# Designing a minibinder against a bacterial transglycosylase SLT domain-containing protein

This site on a bacterial transglycosylase SLT domain-containing protein posed a mixed chemical problem: exposed aromatic and methionine side chains lay among charged ones. A binder had to cover greasy surface without stranding a charge away from water. Every effect on binding described here, like every structure, was computed rather than measured.

Target: MAKQNEDAEIMIPKLELKTFTLKIIGDSPLIVHAWSEKAKKEMLDKQMKKATKGKEAKDPFKDFCDSMYWLSEKPKNPTMEDVLKAKYGFPVVAFKAAAVDGGYQSGVLSKKTTARGAFQIVGEMAEINGTPEMREDMVRIGMGTADIRYRGEFKNWSTILTIRYNERAMSLEQIINLFNIGGFSCGIGEWRPSKDGSFGMFHVATQNELD

Starting binder, 94 residues: SKKKEAIKFYKALKKAKKELEEELEEGYILLDTIENLFETLKEVKEFLKEIKNNPELKELYKELKKLHKEAKKVFKKALKKQGFNDDEIFFLIN

Structure prediction before any mutation:
């Protein structure tokens, strides 16, 4: 009696993924500066050498509103009331990048690709729990020109990440360690540790912090 | 000196390029990062014209010109990700 050839007809084993949630707690303020259509227009105008002639007056509040990642509908001309009731996010890929880069730079990971394939963060945006405030920053753009920027800052913030992972590739404890390392050494947003600053640092909530 | 200035431009352009490359790899681009490379590219372009025929700086000119070309490729890739069309990209690069 002939048996089926096990290698010729066996199904590829089902990928078994586990899901868990992590609470992320900010350890320093988060500075946001999302792309906007105004920024695109200004870049094009500078190339046409129109930036110094016919330049629009700065609108700090509008720039502040445009700097944030709106999850709720953004009105064309938001009021402060609109700002305070809105929901805001930050790209989930930033958190993954911090964890992967932090793990690699620290020597915990020998290769970034080991971690990149081991887990994914569900969704595109992580909802940031916190209240944004406008900040005025002097930044150097290019070699010598300083510019004043108006953008959002979340002084106290947290978020919840939904993680899907392959336990055969990386344990839960290893993933949590990567986020803690990444939150300290890399961070997210403007002036984060990866850019030699101290903003956008975070850690994974401990059990005490969950209670 | 022009030699010190060339080294300064090289370091600034290399840093701006690296920062934008990192954000491209991370999957999100912050406004200051792309604008910094844009302005640095323009400033380096003008400096390259200034030193083009300086025999004392021949090797630095070649290295800075090479880096400038590499940084333009990174900038173009970032512009595509930010939704610029081909005509807008061509305009900003040239």
């Amino acid at each position: 009696m002939a048996k089926q050839n096990e290698d010729a007809e066996i199904m590829i084993p089902k990928l078994e993924l586990k899901t868990f949630t992590l609470k992320i707690i900010g350890d320093s303020p988060l500075i946001v500066h999302a792309w906007s259509e105004k920024a695109k227009k200004e870049m094009l105008d500078k190339q046409m050498k129109k930036a110094t002639k016919g330049k629009e007056a700065k609108d700090p509040f509008k720039d502040f509103c445009d700097s944030m990642y709106w999850l709720s509908e953004k009105p064309k001309n938001p009021t402060m009331e609109d700002v305070l009731k809105a929901k805001y996010g930050f790209p989930v890929v930033a958190f993954k990048a911090a964890a992967v880069d932090g793990g690699y730079q620290s020597g915990v990971l020998s290769k970034k690709t080991t971690a990149r394939g081991a887990f994914q963060i569900v969704g595109e945006m992580a909802e940031i729990n916190g209240t944004p405030e406008m900040r005025e920053d002097m930044v150097r753009i290019g070699m010598g020109t300083a510019d004043i920027r108006y953008r959002g800052e979340f002084k106290n913030w947290s978020t919840i990440l939904t993680i899907r992972y392959n336990e055969r590739a990386m344990s839960l404890e290893q993933i949590i360690n990567l986020f803690n390392i990444g939150g300290f050494s890399c961070g997210i947003g403007e002036w984060r540790p990866s850019k030699d600053g101290s903003f956008g640092m975070f850690h994974v909530a401990t059990q005490n912090e969950l209670d | 000196s022009k030699k010190k200035e060339a080294i300064k431009f090289y370091k600034a352009l290399k840093k701006a390029k690296k920062e934008l490359e990192e954000e491209l790899e991370e999957g999100y681009i912050l406004l200051d990062t792309i604008e910094n490379l844009f302005e640095t590219l323009k400033e380096v372009k003008e400096f390259l014209k200034e030193i083009k025929n300086n025999p004392e700086l021949k090797e630095l000119y070649k290295e800075l010109k090479k880096l400038h070309k590499e940084a333009k490729k990174v900038f173009k890739k970032a512009l595509k990700k930010q939704g610029f069309n081909d005509d807008e990209i061509f305009f900003l690069i040239n």

In the starting model, binder Tyr28 lay against target Phe90, Pro91, Val93 and Ala94. The binder's second helix ran from target His33 and Trp35 to the loop carrying Met143, while its last helices covered target Met43, Leu44 and Gln47. This design was the first incumbent, the best so far, on which edits were made.

1. If E25M+E35M+E43H was introduced, predicted binding stayed about the same. The binder gave up salt bridges to target Arg116 and Arg149 and a hydrogen bond to the Met143 backbone, while its new Met35 settled against target Met43. That nonpolar contact may have offset the polar losses, but the incumbent stayed.

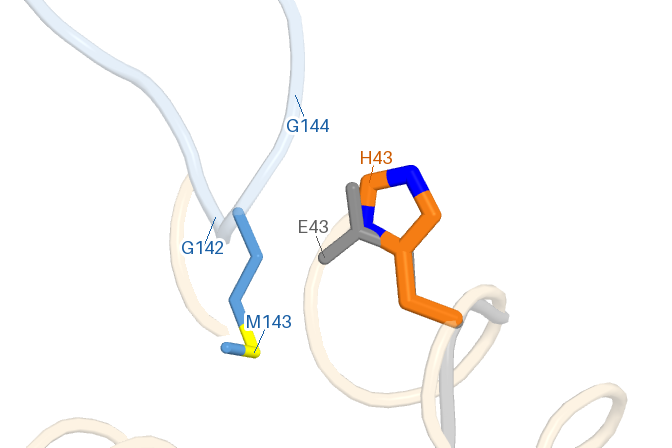
E43H is shown beside target Gly142 and Met143, with the old side chain gray, the new one orange and the target's residues blue. In every panel, a dashed line is a polar contact in that particular model; some don't hold up in repeat predictions, and the text doesn't count them.

2. Relative to the incumbent, L31I+E43R+L79H made the modelled interaction neither stronger nor weaker. Binder Ile31 lost target Ala39 but still touched Trp35 and bonded to the His33 backbone. Binder Arg43 found the backbone of target Gly142, and binder His79 reached Trp35, apparently an even exchange.

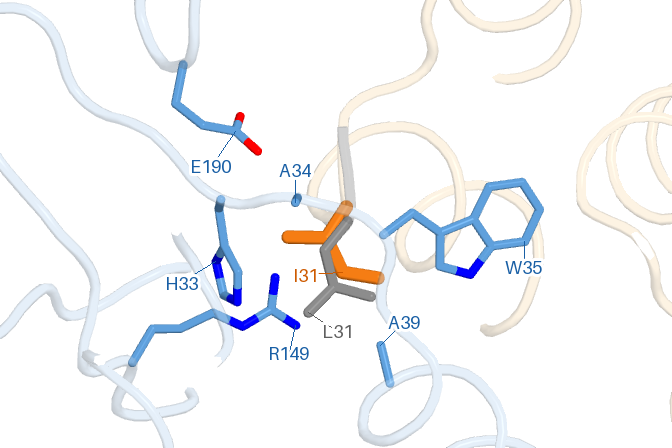
L31I is shown with target His33, Trp35 and Ala39.

3. Were the binder to take on Y28F+D32N+F84M, the expected result was no change in binding. Lacking a hydroxyl, binder Phe28 no longer bonded to target Gly189, and its packing narrowed to Val93 and Ala94. Binder Asn32 replaced salt bridges to target Arg149 and Arg151 with a hydrogen bond to Arg149, suggesting that the charge was dispensable. Binder Met84 still covered target Trp35 and Lys40.

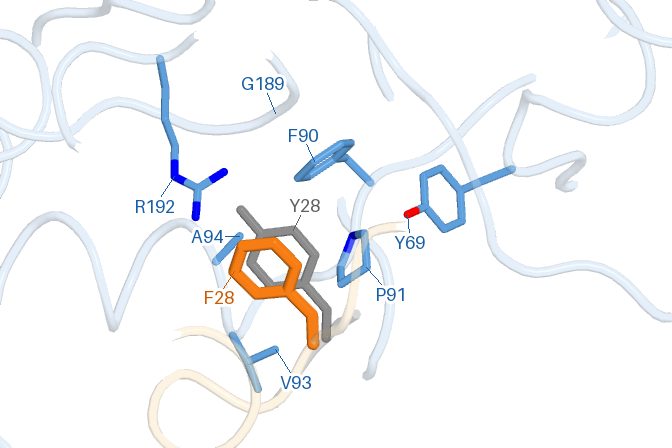
Y28F is shown with target Phe90, Val93, Ala94 and Gly189.

4. According to the prediction, the A12G+E23H+E26G variant bound worse than the incumbent. The salt bridges from binder Glu23 and Glu26 to the target's Arg192 and Lys195 patch gave way to a histidine hydrogen bond to Arg192, and binder Gly12 scarcely reached target Met143. Lost charge pairing was one plausible cause, and loosening of the first helix by glycine was another.

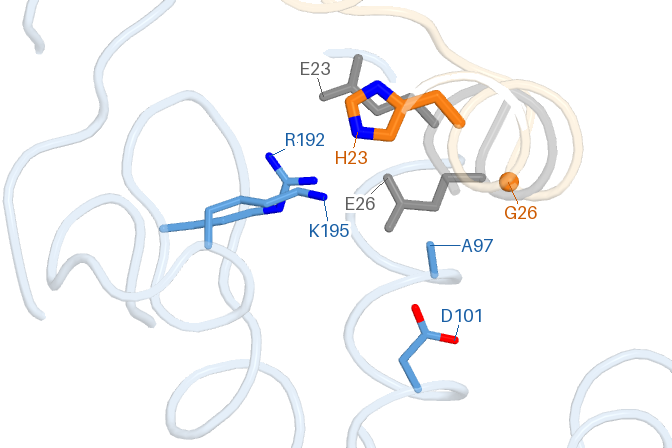
E23H+E26G is shown with target Ala97, Arg192 and Lys195.

5. Under the L30R+L31E+F38L variant, the computed interaction was essentially unaffected. Binder Arg30 paired with target Glu190 but also approached the like charge of Arg192. Binder Glu31 lost the backbone bond to target His33 yet still lay on Trp35 and Ala39, and binder Leu38 still met target Met43. The retained packing may have sufficed.

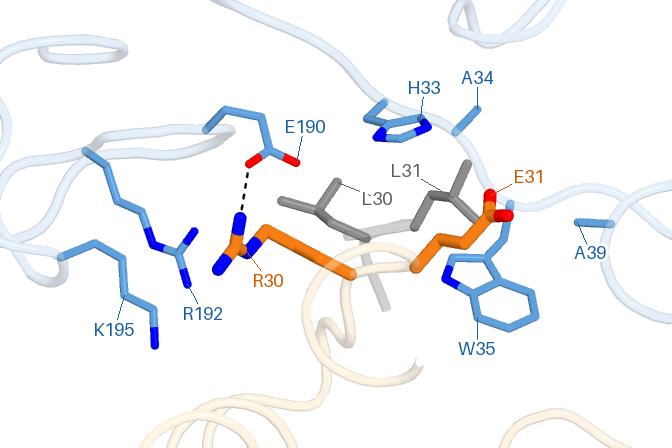
L30R+L31E is shown with target Trp35, Glu190 and Arg192.

6. The summary for E22R+E43Q+V44Y was a predicted improvement, and this variant became the incumbent. Where binder Glu22 had lacked a steady partner, the longer arginine donated a hydrogen bond to the backbone of target Ser194. Binder Gln43 preserved the bond to target Met143 without a charge, while binder Tyr44 made no lasting contact with the target. The new bond offered an explanation, although no edit was tested alone.

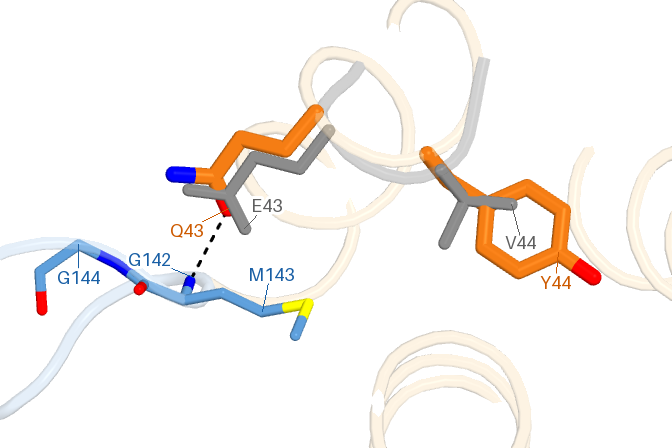
E43Q+V44Y is shown with target Gly142, Met143 and Gly144.

7. If D32T+F75Y+F91M was introduced, predicted binding weakened. Binder Thr32 hydrogen-bonded to target Glu190 but surrendered the bridges to Arg149 and Arg151, and the neighbouring backbone bond to target His33 disappeared. Binder Tyr75 only grazed target Met43, and binder Met91 lost target Leu44. Since removing the Asp32 charge had been tolerated earlier, thinner packing or threonine's branched shape seemed likelier causes.

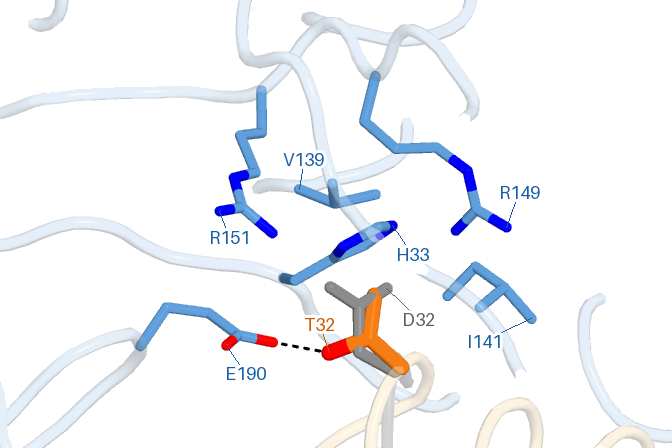
D32T is shown with target His33, Arg149, Arg151 and Glu190.

8. Relative to the incumbent, L31M+L37F+F91L made the modelled interaction stronger, and these edits were carried forward. Binder Met31 kept leucine's contacts with target His33, Trp35 and Ala39. The binder backbone at positions 31 and 32 now bonded to target Glu190, and binder Ile29 joined the packing on Trp35. Flexible methionine may have let this segment seat better, but credit could not be separated from binder Leu91, which lay on target Gln47 and Met48, or binder Phe37, which had no steady target partner.

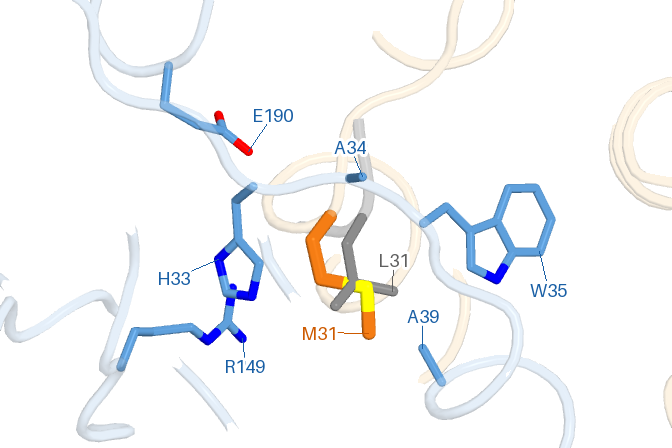
L31M is shown with target His33, Trp35, Ala39 and Glu190.

9. Were the binder to take on Y28I+L30D+I34L, the expected result was weaker binding. Binder Ile28 fell short of target Phe90. Binder Asp30 gained salt bridges to target Arg192 and Lys195, but put a negative charge beside Glu190, where leucine had packed. Binder Leu34 still touched target Trp35, while the backbone bond to target His33 vanished. The new ion pairs apparently could not repay those costs.

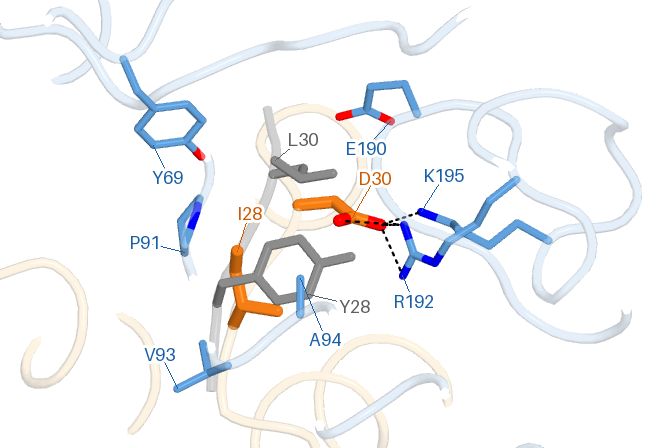
Y28I+L30D is shown with target Val93, Glu190, Arg192 and Lys195.

10. According to the prediction, the Y28K+M31S+F84I variant bound far worse than the incumbent. Binder Lys28 lost target Pro91 and Val93 and brought positive charge near Arg192. The binder's small Ser31 kept the bond to target His33 but left Trp35 and Ala39, and binder Ile84 lost target Lys40 and Leu44. Stripping several patches at once probably explained the large drop.

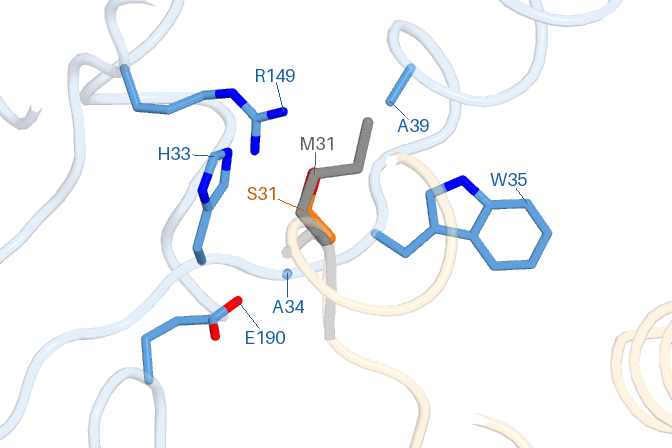
M31S is shown with target His33, Trp35 and Ala39.

11. Under the F9E+L79K+F84Q variant, the computed interaction was disfavoured. Binder Glu9 and Lys79 still touched target Met143 and Trp35, respectively, but brought charges to greasy surfaces. Binder Gln84 lost the ring's packing across target Trp35, Lys40 and Leu44. Any of these polar replacements could have contributed.

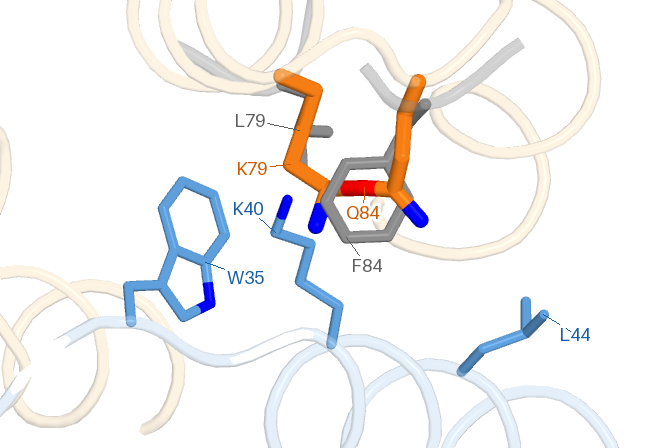
L79K+F84Q is shown with target Trp35, Lys40 and Leu44.

12. The summary for D32S+F38T+E88K was a predicted neutral change. Binder Ser32 exchanged its arginine salt bridges for a hydrogen bond to target Glu190, again suggesting that the acid was optional. Binder Thr38 largely withdrew from target Met43, while binder Lys88 still leaned on target Leu44.

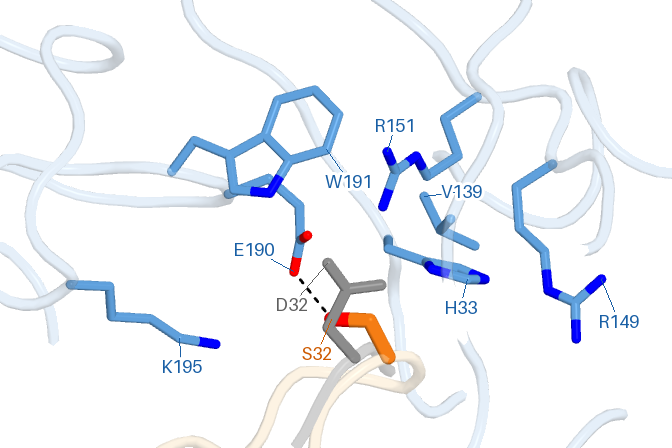
D32S is shown with target Arg149, Arg151 and Glu190.

13. If E25D+Q43A+F84M was introduced, predicted binding stayed about the same. Binder Asp25 retained the bridge to target Arg116, though close to acidic Asp101. Binder Ala43 lost the hydrogen bond to target Met143, and binder Met84 packed only against target Lys40. The contacts did not explain why these losses cost so little.

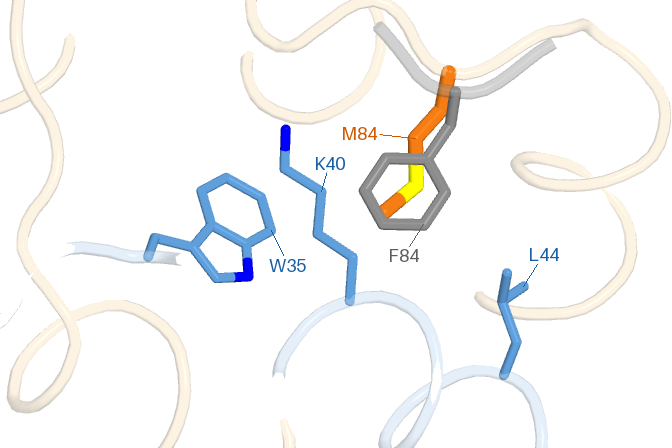
F84M is shown with target Trp35, Lys40 and Leu44.

14. Relative to the incumbent, M31P+T40V+Q43E made the modelled interaction neither stronger nor weaker. With no amide hydrogen, binder Pro31 lost the backbone bond to target His33, yet it nestled against His33, Ala34 and Trp35. Proline often fits at the start of a helix, as it may have here. Binder Val40 met target Gly142, and binder Glu43 kept the bond to target Met143.

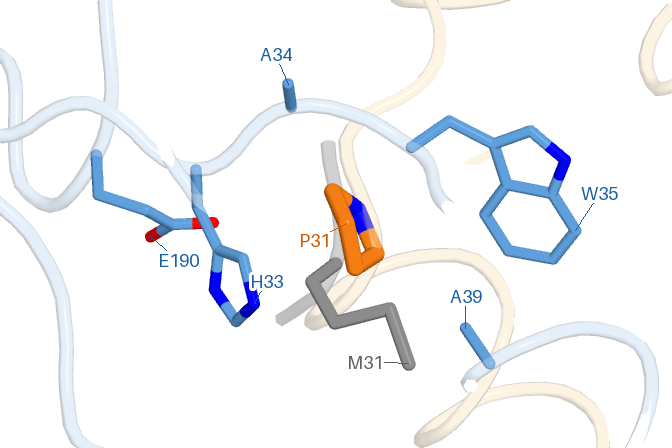
M31P is shown with target His33, Ala34 and Trp35.

15. Were the binder to take on E35Y+Q43M+L79F, the expected result was a large loss of binding. Binder Tyr35 traded the bridge to target Arg149 for packing on target Met43 and Ile141. The methionine at binder position 43 lost the bond to target Met143. Binder Phe79 lay on target Met43 instead of Trp35, which also lost its contact with binder Ile29 and its bond to binder Gln82. Similar polar losses at positions 35 and 43 had been tolerated in the first variant, so crowding by the new rings was a plausible cause.

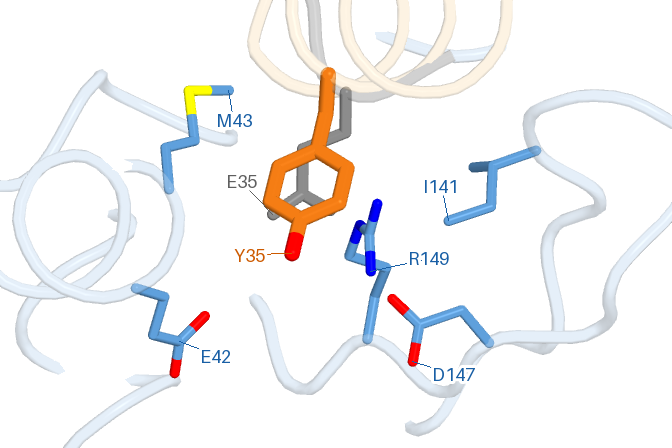
E35Y is shown with target Met43, Ile141 and Arg149.

The best design was the eighth variant, carrying E22R+L31M+L37F+E43Q+V44Y+F91L. It was predicted to bind far better than the start, with a confidently modelled interface.

Final binder: SKKKEAIKFYKALKKAKKELERELEEGYILMDTIENFFETLKQYKEFLKEIKNNPELKELYKELKKLHKEAKKVFKKALKKQGFNDDEIFLLIN

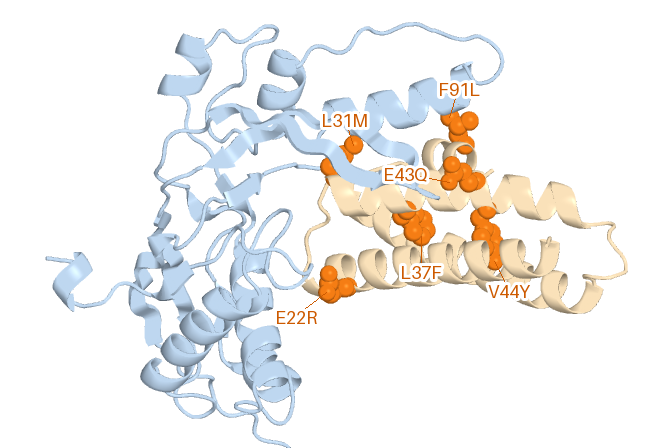
The final complex is shown with the target pale blue, the binder pale orange and the side chains that differ from the start as orange spheres.

What, then, did this target want? Because edits came in groups, each preference remained an inference. The predictions favoured an aromatic ring at binder position 28, against target Val93 and Ala94, and a side chain at binder position 31 able to reach target Trp35, with methionine in the best design. They favoured phenylalanine or methionine at binder position 84, supported by nonpolar residues at 9, 75 and 91. Facing target Arg192, Ser194 and Lys195, the preferred binder kept acids at 23 and 26 and carried arginine at 22.

Binder positions 32, 38 and 43 accepted varied side chains. The predictions argued against combinations that put glycine in the first helix, an acid at binder position 30, lysine at 28 with serine at 31, several polar groups on the greasy patches, or rings at both 35 and 79.